The target is a restriction endonuclease from Cytophagales, and the starting design is a 70-residue helical minibinder.

Target sequence: MTNKEAYKLISVLMDIQASAGTKLEHAKNQTLKNASAFIEAYNDKLEDLNIDYCSTDDKGNIIRTAQGHYLFTKDNQRALSKELKKFMDSDVIVPFEIVSTGDKKGLSEPLVEYLAQAGFVRERLRVV

Starting design: EEDEEELEEKAEKLIKLFEKAAKNPKKREEFWEEFFKLEKEDSDIVDFILQNYIFPSIIKKYAKLKKKNQ

Computed backbone of the complex, before any changes:
């Protein structure tokens, strides 16, 4: 699982609606709880990348806009974007357990298909 | 040229749907359905939306959840 795939799954899970007391709700909440260390590590890595490429003054102090954002040269912005894409395509920095469920009540077919591919929804297999 | 303009229009539509989804839970599933459709067509557009709109929103939501659980 890549960092991009992991964060996309977390984003989808935060957005789906699960009725209280269902197996879907339990699986969603447990998976999100298990992912908290990944989220923190992901955010720390993004901060490290920003610091590696941001502009500094003559004394080495980080330059910020009036809004408090990092400032980048064009060349460093391109290098940062390349490194960010490489990081997102890399394997997850902190693996987490996906708590799966067979409960797909209330989910649309495209969401069920994605969530099954991601390992969150268990689809029933039939021996023919 | 035309493909770039058409892709920008699709990206703007999806961004507007994402913003509307923040206000309406029923629109959240609609956003992801359109996201997955567009991903099959052009993954670079959805990667742009992930990086610039979705990930910042998730970081804010996660920070709020940590404060509530204190």
């Amino acid at each position: 699982m890549t960092n991009k795939e992991a964060y996309k799954l977390i984003s989808v899970l935060m957005d789906i609606q699960a009725s209280a007391g269902t197996k879907l709700e339990h699986a969603k909440n447990q998976t999100l709880k298990n992912a908290s260390a990944f989220i923190e590590a992901y955010n720390d890595k993004l901060e490290d990348l920003n610091i590696d490429y941001c502009s500094t003054d003559d004394k080495g102090n980080i330059i910020r806009t009036a809004q408090g954002h990092y400032l980048f040269t064009k060349d460093n912005q391109r290098a940062l974007s390349k490194e960010l894409k490489k990081f997102m395509d890399s394997d997850v920095i902190v693996p987490f357990e996906i708590v799966s469920t067979g409960d797909k009540k209330g989910l649309s077919e495209p969401l069920v298909e994605y969530l099954a591919q991601a390992g969150f929804v268990r689809e029933r297999l039939r021996v023919v | 040229e035309e493909d770039e303009e058409e892709l920008e229009e699709k990206a703007e539509k999806l961004i507007k749907l994402f913003e509307k989804a923040a206000k309406n839970p029923k629109k959240r599933e609609e956003f992801w359905e359109e996201f997955f459709k567009l991903e099959k067509e052009d993954s670079d557009i959805v990667d742009f939306i992930l990086q610039n709109y979705i990930f910042p929103s998730i970081i804010k939501k996660y920070a709020k959840l940590k404060k509530k659980n204190q």

At the outset, the model cannot place the binder on the target with any confidence. All structures here are predictions, and every effect on binding comes from a computed interface score rather than an experiment. Mutations are always in the binder, and each candidate is built on and compared with the current lead, initially the starting design.

## Candidate 1: L50D and I58M

Both mutations fall in helix 3, where neither original residue has a reliable contact. The pair is predicted to diminish binding and is dropped. The placement remains uncertain, so contacts offer no explanation.

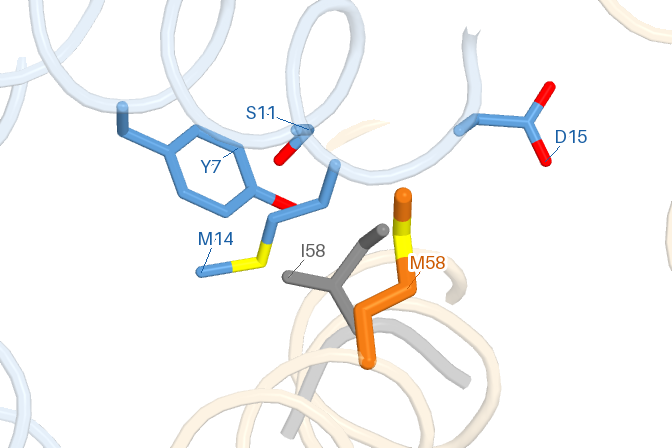
I58M near target Y7, S11, M14 and D15, with the old side chain in gray, the new one in orange and target residues in blue. Throughout, dashed lines are the polar contacts of just the one model drawn; a bond that most other predictions lack is treated as absent in the text.

## Candidate 2: K61R

K61, also in helix 3, has no defined partner. Arginine is computed to be favorable, and this becomes the current lead. The binder now has a credible pose, with R61 resting against target M14 and forming a salt bridge to target D15. The charge is unchanged, so the gain may come from arginine's longer reach and broad guanidinium group.

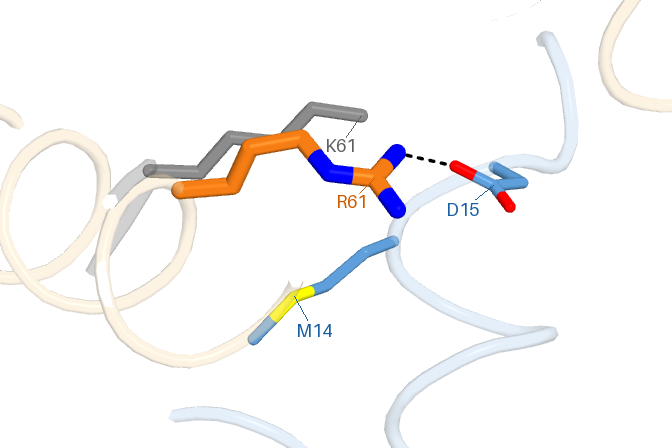
K61R with target M14 and D15.

## Candidate 3: F36Y

In helix 2, F36 lies against target Y114. Adding a hydroxyl is expected to hurt badly, and phenylalanine stays. The model no longer settles on a pose, perhaps because a polar tip is costly on this hydrophobic patch.

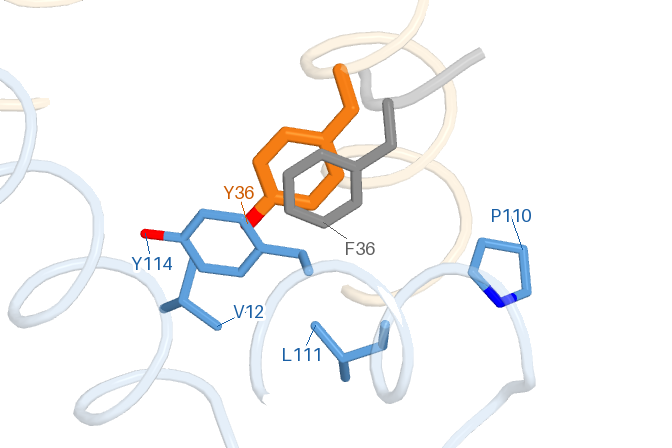
F36Y with target V12, P110, L111 and Y114.

## Candidate 4: W32H

W32 of helix 2 covers target K8, S11, V12 and D15, and hydrogen bonds to D15. The histidine variant is far inferior by the score and is discarded. Its placement is unreliable. Histidine can donate a hydrogen bond too, but its small ring probably cannot span the same surface.

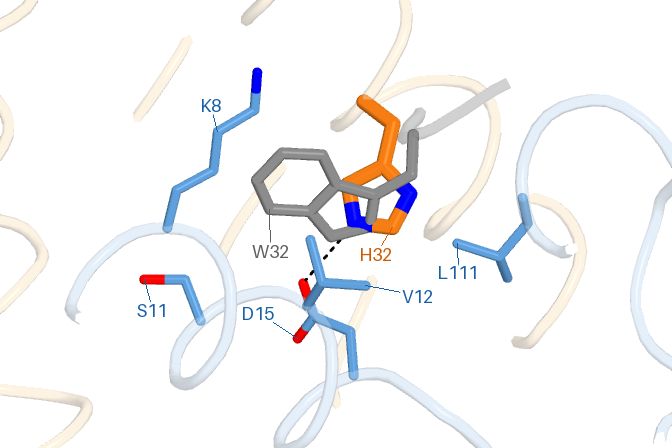
W32H with target K8, S11, V12, D15 and L111.

## Candidate 5: I58F

I58 touches target Y7, S11 and M14. Phenylalanine leaves predicted binding about the same and is not adopted. The ring meets target Y7, I10, M14 and I39, while binder Y62 loses a hydrogen bond to target S36. A larger hydrophobic group seems to fit here without adding anything overall.

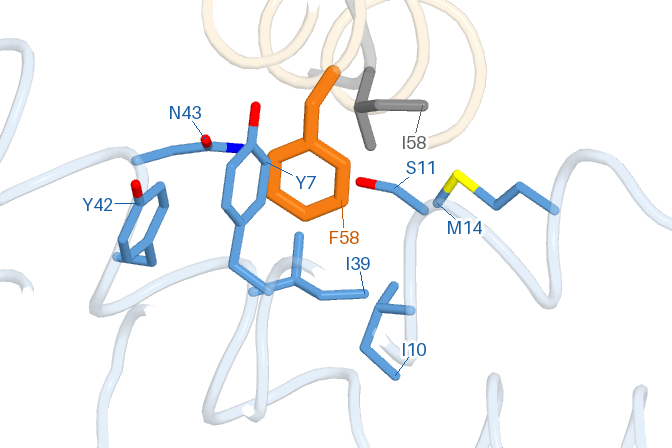
I58F with target Y7, I10, S11, M14 and I39.

## Candidate 6: Q51Y

Q51 in helix 3 leans on target M88. With tyrosine, the design is predicted to bind much more tightly and becomes the current lead. Y51 contacts both M88 and K4 of the target, whose sulfur-containing chain and lysine stem plausibly suit an aromatic face.

Elsewhere, binder L50 gains target K8 and binder I59 gains target I39. Binder I58, Y62 and L65 give up contacts with target S11, S36 and M14, respectively, so the benefit may partly reflect a resettling of the helix.

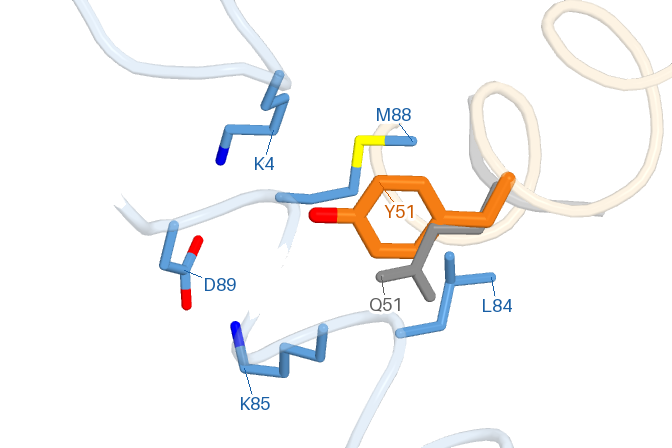
Q51Y with target K4, K85 and M88.

## Candidate 7: I58K

I58 now rests on target Y7. Lysine is computed to be strongly unfavorable, so the current lead stands. K58 touches target S11 and pairs with target D15, but the binder shifts, and its W32, F55 and I59 lose target K8, K4 and I39, respectively. The new salt bridge apparently cannot repay the disrupted packing.

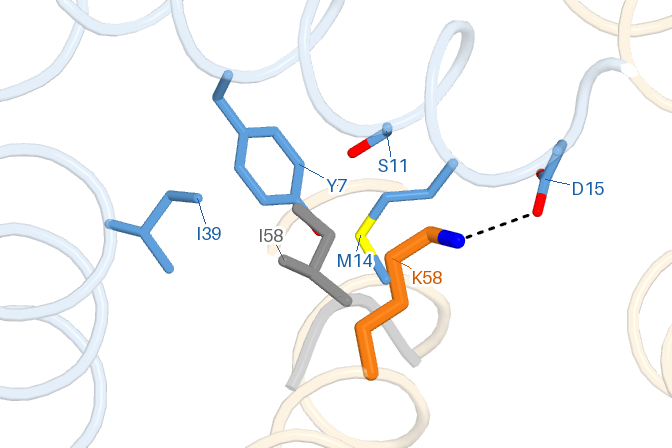
I58K with target Y7, S11, M14 and D15.

## Candidate 8: L50D and I58P

L50 lies along target K4 and K8, and I58 against target Y7. Together, these mutations are predicted to diminish binding sharply, and neither is kept. D50 forms salt bridges with both lysines, while P58 only grazes target N43 and L46. Proline may distort helix 3, and aspartate sacrifices leucine's nonpolar surface, but their effects cannot be separated.

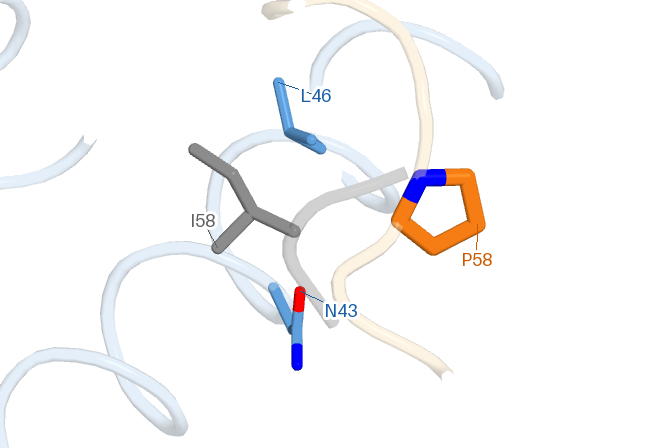
I58P with target N43 and L46, with the old binder laid onto the new pose.

## Candidate 9: F36Y

This mutation returns in a lead that now carries Y51, with F36 still against target Y114. It is again far inferior by the score and is set aside. Y36 reaches target P110, L111 and Y114, but the pose moves, and binder R28 and E29 lose their hold on target D15, Q17 and L111. The hydroxyl seems hard to accommodate in the existing arrangement.

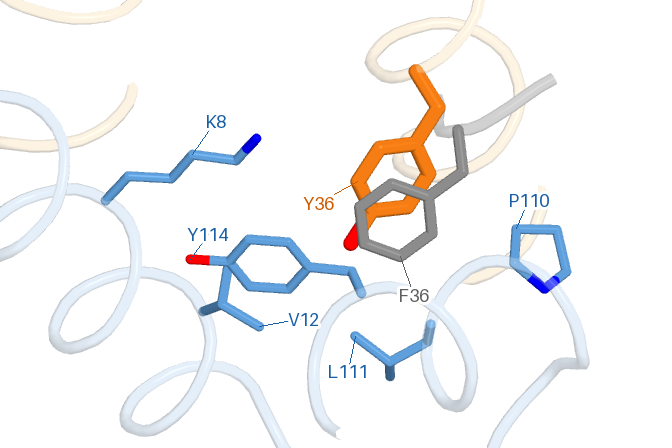
F36Y with target V12, P110, L111 and Y114.

## Candidate 10: I58V and R61Y

I58 contacts target Y7, while R61 contacts target M14 and pairs with target D15. The double mutant is predicted to bind more weakly and is not retained. V58 touches target Y7, S11 and M14, and Y61 keeps M14 but forfeits the salt bridge. That loss is a plausible cause, although valine may contribute and binder D47, F55 and I59 also shed contacts.

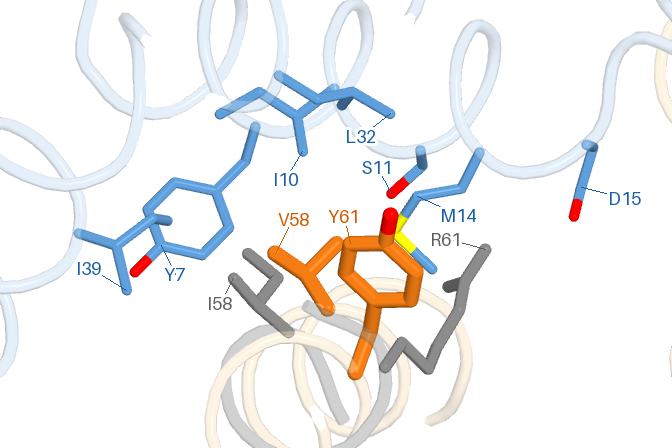
I58V and R61Y with target Y7, S11, M14 and D15.

## Candidate 11: F36D

Aspartate replaces the ring that meets target Y114. The change is expected to hurt severely, and F36 remains. No dependable pose emerges. Like the tyrosine results, this suggests that the site needs a wholly nonpolar side chain.

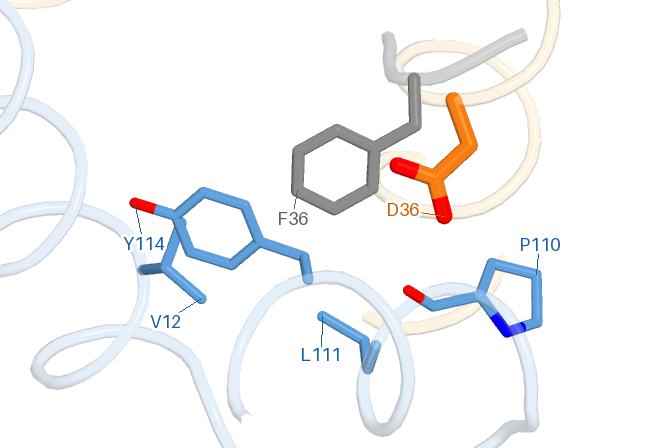
F36D with target V12, P110, L111 and Y114, with the variant laid onto the earlier design's pose.

## Candidate 12: R28L and E29N

Early in helix 2, R28 lies against target D15, while E29 touches target L111 and hydrogen bonds to the backbone of target Q17. The pair is computed to be roughly neutral, so the lead is unchanged. L28 keeps the D15 contact, and the new asparagine merely brushes the nearby target surface. Binder K40 gains a salt bridge to target E113 while other contacts fade, so gains and losses may cancel.

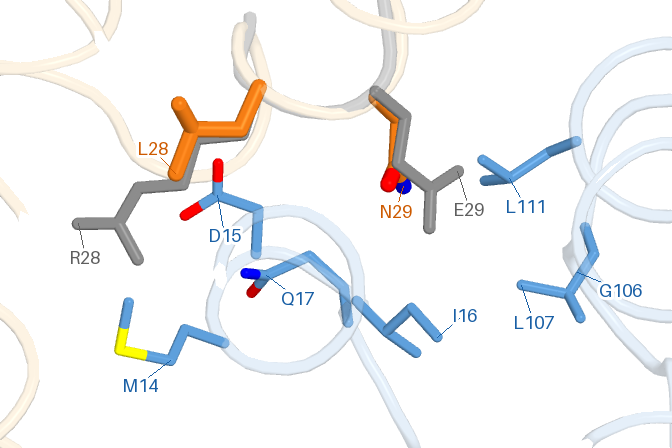
R28L and E29N with target D15, I16, Q17, G106 and L111.

## Candidate 13: Y62K

Y62 in helix 3 sits against target M14, S36 and I39. Lysine is predicted to diminish binding greatly and is rejected. K62 retains only M14, and the binder shifts, rearranging the contacts of helix 2. A flexible, charged chain is probably a poor substitute for a broad ring on this largely nonpolar surface.

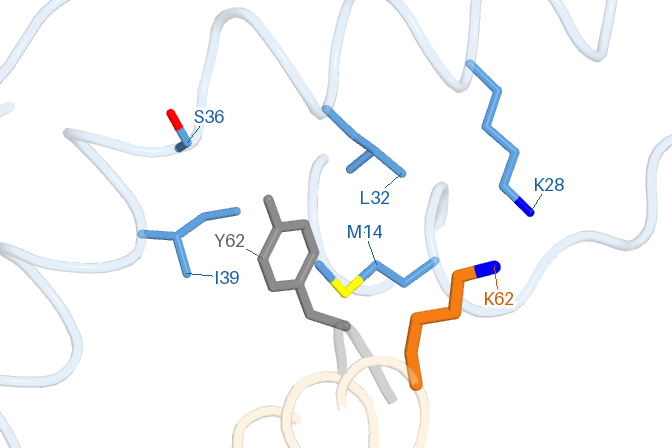
Y62K with target M14, L32, S36 and I39.

## Candidate 14: K26S and L65Y

K26 in helix 2 has no consistent partner, and L65 in helix 3 touches target L32. This candidate is superior by the score, and both mutations enter the current lead. Y65 contacts target L32 and N29 and hydrogen bonds to the latter, while S26 only skims target Q17. Binder Y62 also gains packing and a backbone hydrogen bond with target L32. The contacts point toward Y65 as the contributor, but neither mutation is tested alone.

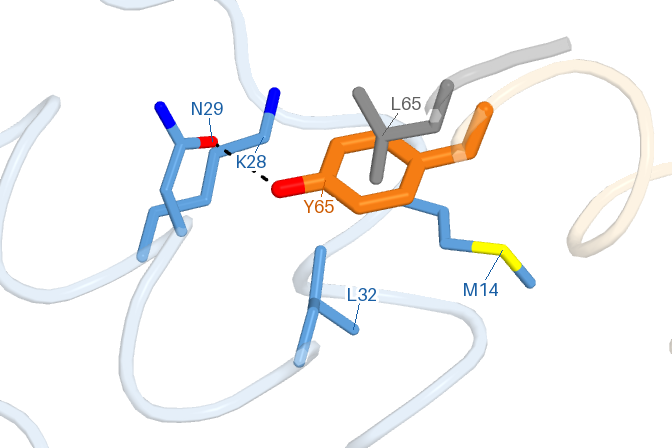
L65Y with target M14, K28, N29 and L32.

## Candidate 15: E39Y and Y62V

E39 in helix 2 forms a salt bridge with target K8. Y62 covers target M14, L32, S36 and I39 and bonds to the L32 backbone. Replacing both is computed to be highly unfavorable, and the lead stays. The pose becomes uncertain; losing the charge pair, the ring or both could be responsible.

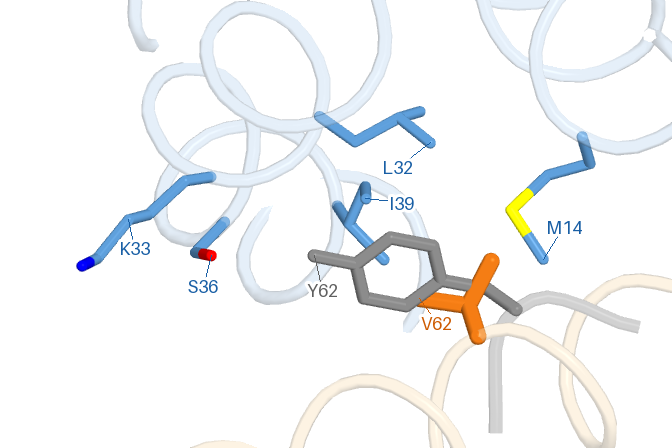
Y62V with target M14, L32, S36 and I39.

## Candidate 16: S26T and E29M

S26 skims target Q17, while E29 touches target I16 and L111 and bonds to the Q17 backbone. The score shows little difference, and neither mutation is carried forward. T26 has no lasting contact, and M29 keeps the packing without the hydrogen bond. That bond may matter little, or methionine's hydrophobicity may compensate.

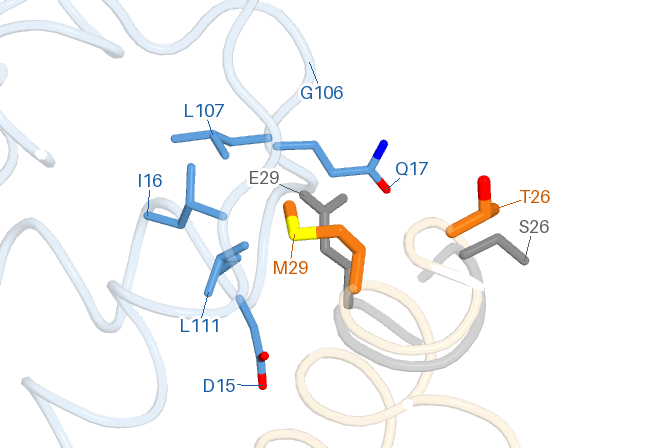
S26T and E29M with target I16, Q17 and L111.

## Candidate 17: R28G

Glycine removes the side chain that lies against target D15. Predicted binding is essentially unchanged, and R28 stays. G28 hardly reaches D15, suggesting that this peripheral contact contributes little.

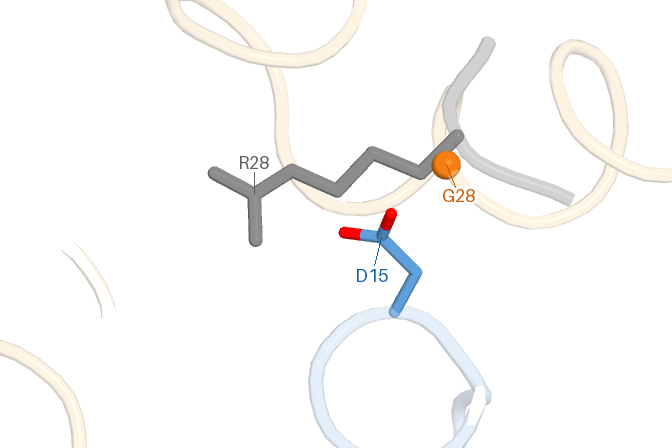
R28G with target D15.

## Candidate 18: E33A

E33 in helix 2 touches and hydrogen bonds to S108 in a target loop. Alanine is expected neither to help nor to hurt appreciably and is not adopted. A33 contacts target P110 instead. The hydrogen bond appears dispensable, perhaps because water can readily replace it.

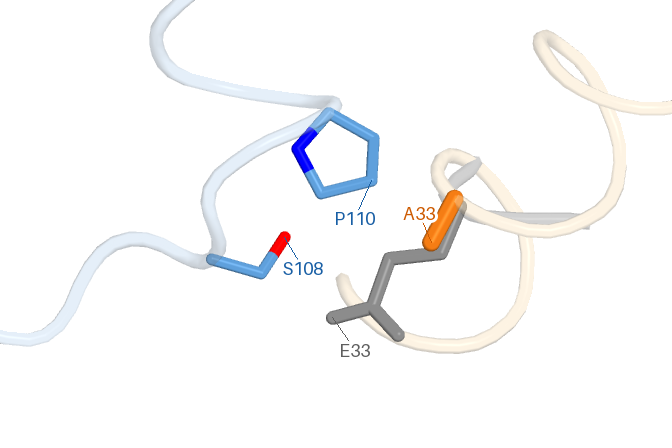
E33A with target S108 and P110.

## The final design

The best design is candidate 14, carrying K26S, Q51Y, K61R and L65Y. It has a confidently modelled interface and is predicted to bind much more tightly than the start.

Final sequence: EEDEEELEEKAEKLIKLFEKAAKNPSKREEFWEEFFKLEKEDSDIVDFILYNYIFPSIIKRYAKYKKKNQ

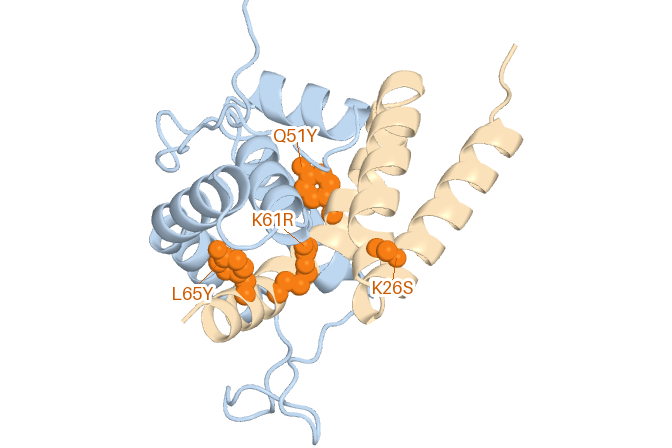
The final complex, with the target in pale blue, the binder in pale orange and side chains that differ from the start as orange spheres.

## What the target wants

The predictions favor aromatic packing by binder helices 2 and 3 against a mostly helical target surface. In helix 2, they favor tryptophan at 32, spanning target K8 to D15, and phenylalanine at 36 against target Y114. In helix 3, they favor tyrosine at 51 by target K4 and M88, arginine at 61 for target M14 and D15, and tyrosine at 62 over target M14, L32, S36 and I39. Position 58 suits a hydrophobic residue such as isoleucine or phenylalanine.

Tyrosine at 65 looks useful, though it arrives with a second mutation. Binder E39, K40 and D47 form modelled salt bridges with target K8, E113 and K4, respectively, but their individual value is untested. Positions 26, 28, 29 and 33 tolerate the changes tried.

The predictions argue against a smaller ring at 32, a hydroxyl or acid at 36, lysine at 58 or 62, and probably proline within helix 3. New salt bridges do not rescue the candidates that give up hydrophobic packing to make them.